Mutating an antibody against a Deferribacter anti-sigma factor antagonist

The starting design was an antibody Fv modelled against an anti-sigma factor antagonist from Deferribacter, with its heavy chain on a hydrophobic patch and its light chain on a neighbouring charged surface.

Target sequence: MDILRKEENGIITFKVNSLRIDASVVGELKDVVVKDIVEGAKIILDLNNVEYMDSTSLSVLVFFYKEAKQKGAIFKIVTNNDKVLSIFITTGLIRALEIVKDYDEAVKEILEGS

Starting design: VH: QVQLVQSGAEVKKPGESVKVSCKASGYTIDISLMHWVRQAPGQGLEWMGWIIAAFDFEQYNEKFKGRVTITADKSTSTAYMELSSLRSEDTAVYYCARDDDDTEYWGQGTTVTVSS VL: DIQMTQSPSSLSASVGDRVTITCKASQNIYNYLAWYQQKPGKAPKLLISSASTLQSGVPSRFSGSGSGTDFTLTISSLQPEDFATYFCQQERKSTATFGQGTKVEIK

Structure prediction before any mutation:
């Protein structure tokens, strides 16, 4: 799985450059991202290139959100991909997770404290 | 077709707890996301929380933090909302609602009266 | 948390009037905005989803518009059955999801 990590303005962004995230590969994503979920962290998971996620990979997103909330960190997901957005809508995760369509908007929301 | 059937009206005293059930029925039903909303007499709608049973994932309105617990039993297609440490201002009609893309289903409402 | 502010809180109107209700979100919610109608003693009824998508069986005199933070529900020609309370709901995030409501009364 190709995961790019960058840190800018105190925000850590993980960009997933794979079309699919499923049970066979999601463990790598979990291990990489969870290390940065510490108190006061500001994290963006960029899924714009992702077109499919199975139930196991969706459960890892829930884990990231719960971990971040427990530690007072911010965790946002960025995607404008209609296939993944449809999965989030169908499962109800669109309402549960902080999903933002535009990366620059996600950055703005984090920097403004929302 | 989906139907949401809630448990009957309850009369409680301050300091007690209430647990309202919401049973989903219909050939397409699987409790994937369930909202709980209340409405005090003459007041607006107040969102209490939701559960996504498939992920054991719930969130609550911060107003109710520590007093509300939302659970689901997938084997019976039933969601539950428990509100503890009841106060007179908790007197309201409590609704469950299922969020679907094309259609939203609401339970009939459960009246909870908290009186001394 | 996203706060939803409706205006007006109430209005008086006559049958045949054009009624406009506005809803303002404290943050960008794209088009993730629903409008509900509620009559006394009844559960809310979904009228409009995704800011402008009219639900099946809802009369065409109802319309919704807006995106981002500013949204409008319009009733083009008020009918006797439209006297009710109207709520907006943001569907982007979970907390503070309803506006305070707008009661539409007979003038």
């Amino acid at each position: 799985m190709d995961i790019l990590r960058k840190e800018e303005n105190g925000i850590i962004t993980f960009k997933v450059n794979s079309l699919r995230i499923d049970a066979s590969v999601v463990g790598e994503l979990k291990d990489v991202v969870v290390k940065d979920i510490v108190e006061g962290a500001k994290i963006i998971l960029d899924l714009n290139n992702v077109e499919y996620m199975d139930s196991t990979s969706l459960s890892v997103l829930v884990f990231f959100y719960k971990e971040a909330k427990q530690k007072g960190a911010i965790f946002k997901i960025v995607t404008n991909n209609d296939k993944v957005l449809s999965i989030f809508i169908t499962t109800g995760l669109i309402r549960a997770l902080e999903i933002v369509k535009d990366y620059d908007e996600a950055v703005k929301e984090i920097l403004e404290g929302s | 077709q989906v139907q949401l059937v809630q448990s009957g009206a309850e009369v409680k005293k301050p300091g007690e707890s209430v647990k309202v059930s919401c049973k989903a029925s219909g050939y397409t039903i699987d409790i994937s996301l369930m909202h709980w909303v209340r409405q005090a007499p003459g007041q607006g709608l107040e969102w209490m929380g939701w559960i996504i049973a498939a992920f054991d994932f719930e969130q609550y309105n911060e107003k109710f933090k520590g007093r509300v617990t939302i659970t689901a039993d997938k084997s019976t297609s039933t969601a539950y909302m428990e509100l503890s440490s009841l106060r007179s201002e908790d007197t309201a009609v409590y609704y469950c609602a299922r969020d679907d893309d094309d259609t939203e289903y609401w339970g009939q409402g459960t009246t909870v009266t908290v009186s001394s | 948390d996203i706060q939803m502010t409706q205006s007006p809180s109430s209005l008086s109107a006559s049958v045949g009037d054009r009624v406009t209700i506005t809803c303002k979100a404290s943050q960008n919610i794209y088009n993730y905005l629903a409008w509900y109608q509620q009559k006394p003693g009844k559960a809310p009824k979904l009228l409009i989803s995704s800011a402008s998508t009219l639900q099946s069986g809802v009369p065409s005199r109802f319309s919704g518009s807006g995106s981002g933070t500013d949204f409008t529900l319009t009733i083009s020609s008020l009918q006797p059955e439209d006297f009710a309370t109207y709520f907006c709901q943001q569907e982007r995030k979970s907390t503070a999801t309803f506006g305070q409501g707008t009661k539409v009364e007979i003038k």

Antibody residues carry H: or L: for the heavy or light chain and are numbered sequentially along each, while target residues have no prefix. Every structure here was computed, and every rise, fall or tie is an estimate rather than a measurement.

In CDR-H2, H:I52, H:F55 and H:F57 surrounded L93, and the two phenylalanines also lay against the helix bearing V62. H:D99 formed a salt bridge with R95, while L:R92 paired with E105 and E109. Each variant was made from the best design so far, the incumbent, and compared with it.

The first variant, L:Y32H in CDR-L1, left predicted affinity about the same. Tyrosine had rested against I94 and K101, whereas the smaller histidine found no lasting partner. H:L33 and H:H35 lost contacts too, so these interactions appeared dispensable. The starting design stayed.

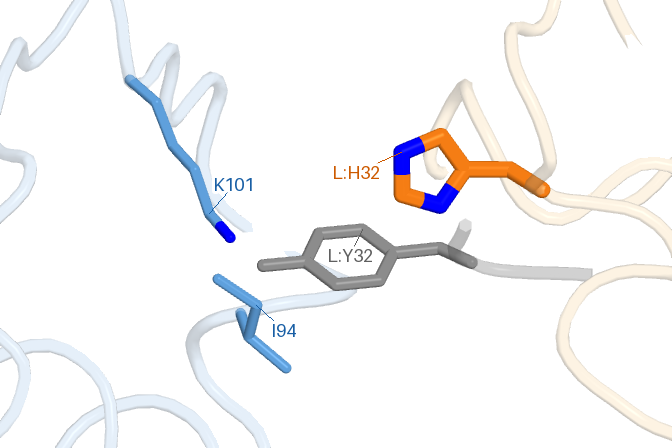
L:Y32H beside I94 and K101, with the old side chain gray, the new one orange and target residues blue. The close-ups each come from a single predicted structure, whose polar contacts are dashed; the text goes by what most predictions agree on, which may be fewer bonds.

H:F55Y with L:R92W scored far below the incumbent. Phenylalanine had packed against L58, S59, V62 and L93, and arginine had bridged two glutamates, but the variant could not be placed reliably on the target. A hydroxyl in a greasy site or the lost charge could have been responsible.

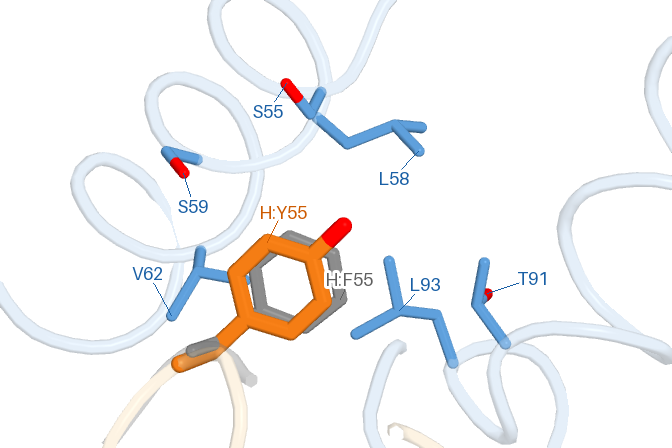
H:F55Y among S55, L58, S59, V62, T91 and L93.

With H:F55I alone, predicted affinity decreased. Isoleucine kept S59, V62 and L93 but missed L58, and nearby H:F57 lost L93 and L97. A new salt bridge from H:E104 to R95 did not compensate. The site seemed to need the reach and breadth of a ring as well as hydrophobicity.

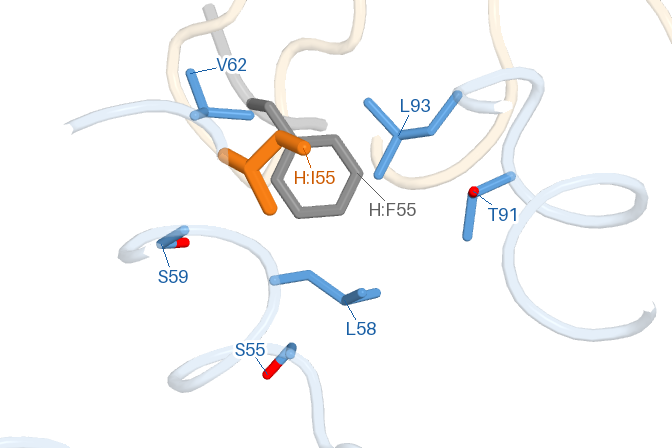
H:F55I with L58, S59, V62 and L93 nearby.

Pairing H:I31H with L:A96Y increased predicted affinity. Neither original residue had held a steady contact. Now histidine in CDR-H1 packed against T91, and tyrosine in CDR-L3 hydrogen-bonded to the backbone of R95. Elsewhere, L:S94 replaced H:Q59 as the hydrogen-bond partner of Y65. Putting idle positions to work plausibly helped, though neither mutation could be credited alone. Both entered the incumbent.

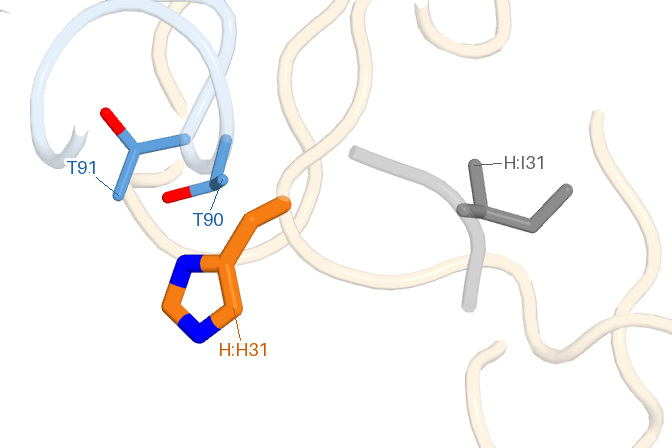
H:I31H near T90 and T91, with the earlier binder superimposed on the variant's pose.

The variant carrying H:F57L and H:Q59V scored below this new incumbent. Phenylalanine had spanned from V62, Y65 and K66 across to L93, A96 and L97, but leucine reached only the helix carrying V62. Valine packed on Y65, which glutamine had only grazed. The shortened span was the likelier cost, although the mutations were not separated.

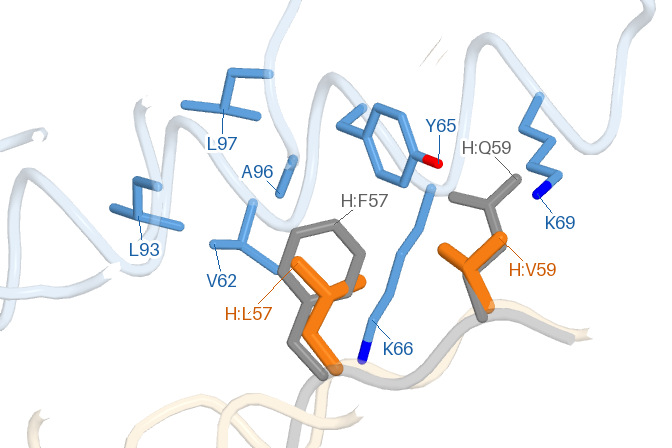
H:F57L and H:Q59V facing V62, Y65, K66, K69, L93, A96 and L97.

Predicted affinity decreased sharply for H:F55V with L:R92Q, and no dependable pose emerged. The arginine had by then only brushed E109, while the ring had covered L58, S59, V62, T91 and L93. Given the isoleucine result, the still smaller valine was the stronger suspect.

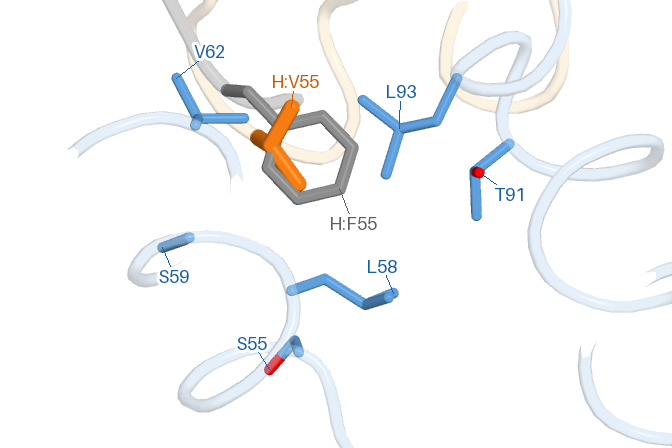
H:F55V amid L58, S59, V62, T91 and L93.

H:H31Y scored level with the incumbent. Tyrosine packed on T91 as histidine had, suggesting that either ring would serve. The light chain gained hydrogen bonds to E112 and S114 and lost the one to Y65, with no net benefit. Histidine was retained.

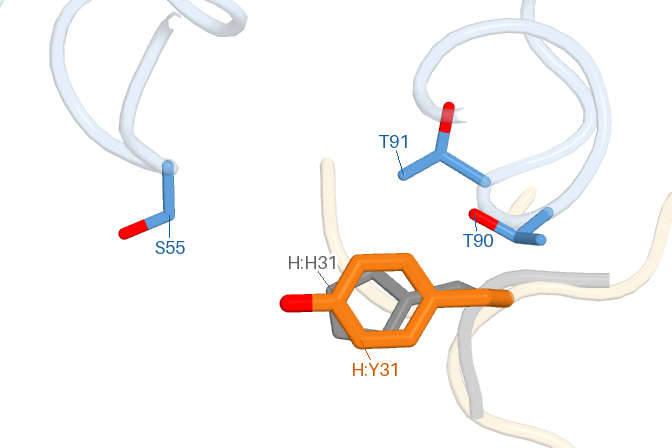
H:H31Y next to S55, T90 and T91.

Combining H:I52V and H:F55L brought a large decrease in predicted affinity. The original pair had covered G92, L93 and the adjacent helix, while the variant's placement was too uncertain to read contacts from. Shrinking both side chains may have left the hydrophobic patch poorly filled.

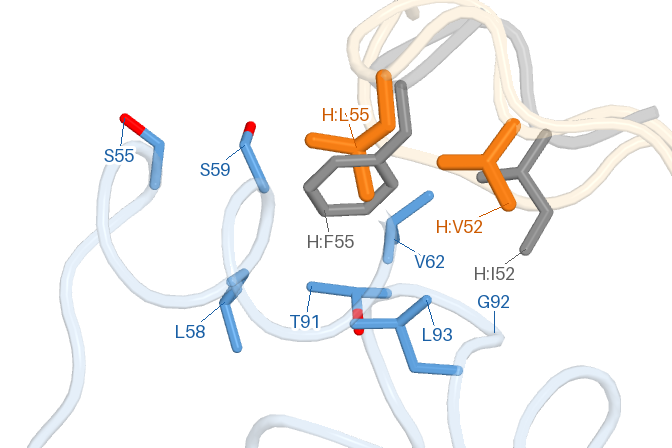
H:I52V and H:F55L around L58, V62, G92 and L93.

H:F57Y together with L:R92S also scored far below the incumbent, with no trustworthy pose. The phenylalanine had lain among V62, L93 and L97, where an added hydroxyl might lack room or a partner. Serine removed a positive charge near E109, however, so the cause remained open.

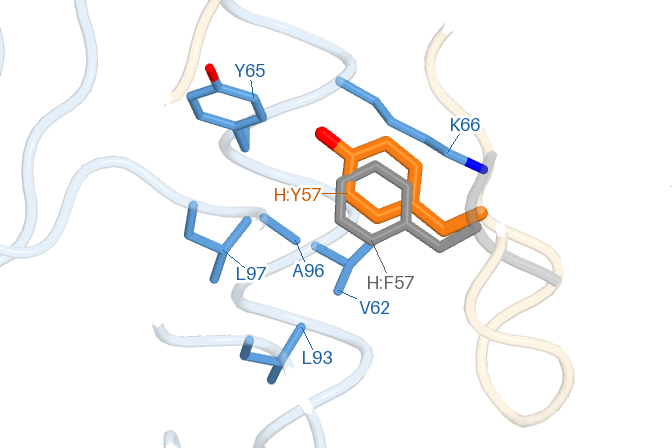
H:F57Y by V62, Y65, K66, L93, A96 and L97.

For H:I52Y, predicted affinity decreased. Isoleucine had packed on G92 and L93. Tyrosine kept L93, traded G92 for T91 and hydrogen-bonded to the T91 backbone, but H:F57 lost its contact with L93. The larger ring may have disturbed its neighbour's packing by more than the new bond was worth.

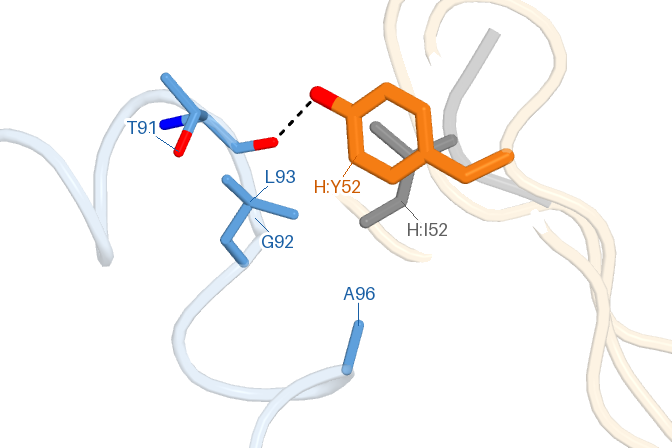
H:I52Y alongside T91, G92, L93 and A96.

H:Q59I plus L:E91W made little difference to predicted affinity. Isoleucine, like glutamine, hardly reached Y65. Tryptophan replaced the glutamate's salt bridge to R95 with packing against it, while L:S94 gained a bond to the A96 backbone and L:Y96 lost its bond to R95. The salt bridge thus seemed replaceable, but neither mutation was kept.

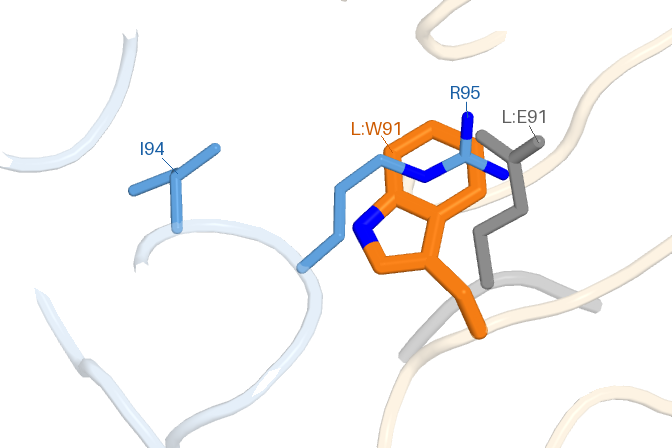
L:E91W close to I94 and R95.

The combination of L:R92E and L:Y96D scored below the incumbent. Glutamate lost the arginine's faint contact with E109, and aspartate exchanged the tyrosine's bond to the R95 backbone for a salt bridge with that residue. Added negative charge may have been unwelcome near the target's glutamates, or the ring may have been missed.

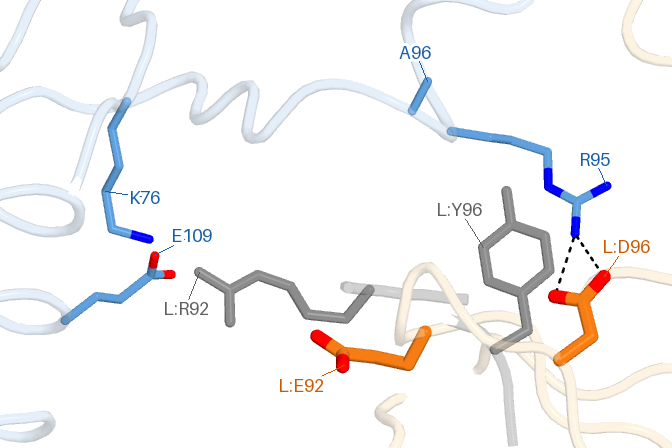
L:R92E and L:Y96D with K76, R95, A96 and E109.

H:I52L produced a large increase in predicted affinity. Leucine touched G92 and L93 just as isoleucine had. H:Q59 regained its hydrogen bond to Y65, while H:D99 and L:Y96 each lost a contact with R95. These changes did not explain so large a gain. Leucine branches farther from the backbone and may simply have fitted the loop better. This variant became the incumbent.

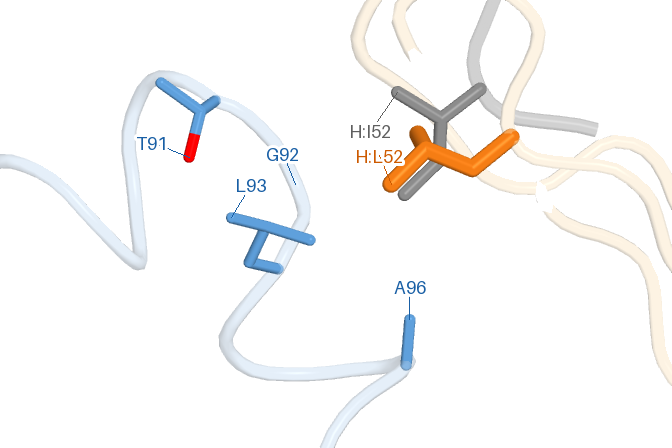
H:I52L against T91, G92, L93 and A96.

H:H31Y with L:E91H scored above the leucine variant. Tyrosine still packed on T91, without the bond that histidine had by then formed to its backbone. L:H91 both hydrogen-bonded to R95 and packed against it, replacing the salt bridge. H:H31Y alone had been neutral, which pointed toward L:E91H, but that comparison used an earlier incumbent. Both mutations were carried forward.

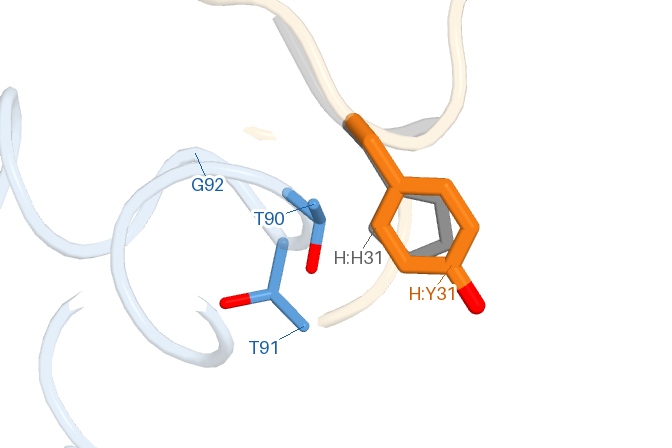
H:H31Y near T90, T91 and G92.

Predicted affinity decreased with H:L52W. Where leucine had covered G92 and L93, tryptophan lay against V62, L93 and A96, and the antibody shifted. Despite new contacts elsewhere, H:Y31 lost T91, H:L33 lost R95 and H:F55 lost L58. As with tyrosine, a bulky ring here seemed to displace useful packing, and leucine stayed.

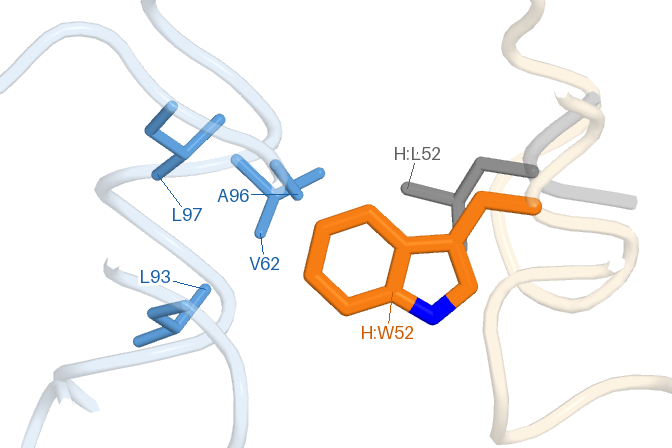
H:L52W by V62, L93, A96 and L97, with the earlier binder superimposed on the variant's pose.

The best design overall carried H:I31Y, H:I52L, L:E91H and L:A96Y. It scored far above the start and had a confidently predicted interface.

Final design: VH: QVQLVQSGAEVKKPGESVKVSCKASGYTIDYSLMHWVRQAPGQGLEWMGWILAAFDFEQYNEKFKGRVTITADKSTSTAYMELSSLRSEDTAVYYCARDDDDTEYWGQGTTVTVSS VL: DIQMTQSPSSLSASVGDRVTITCKASQNIYNYLAWYQQKPGKAPKLLISSASTLQSGVPSRFSGSGSGTDFTLTISSLQPEDFATYFCQQHRKSTYTFGQGTKVEIK

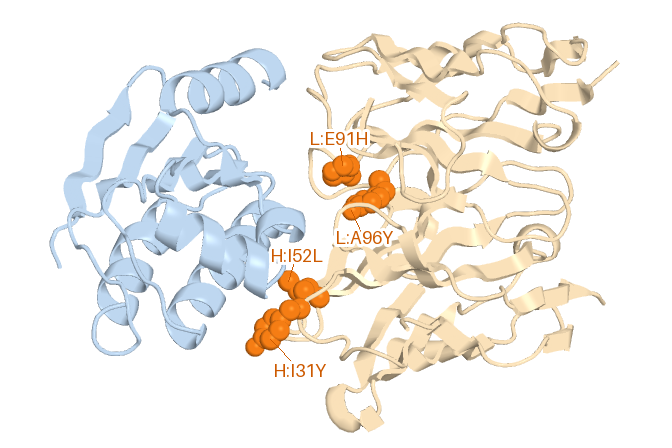
The whole final complex, with the target pale blue, the binder pale orange and side chains that differ from the start as orange spheres.

The predictions favored close hydrophobic packing around L93 and V62. That meant leucine at H:52 against G92 and L93, phenylalanine at H:55 reaching L58, and phenylalanine at H:57 spanning from the helix to A96 and L97. Every variant that replaced either phenylalanine scored lower, though only H:F55I was tested alone. Large aromatics at H:52 were also disfavored.

Around that core, the predictions favored a ring at H:31 against T91, and polar rings at L:91 and L:96 bonding to R95 alongside the H:D99 salt bridge. Arginine at L:92 looked worth keeping near E109, although it was only ever changed together with another residue, while L:32 tolerated a smaller ring. Extra salt bridges or hydrogen bonds did not make up for poorer packing in the core.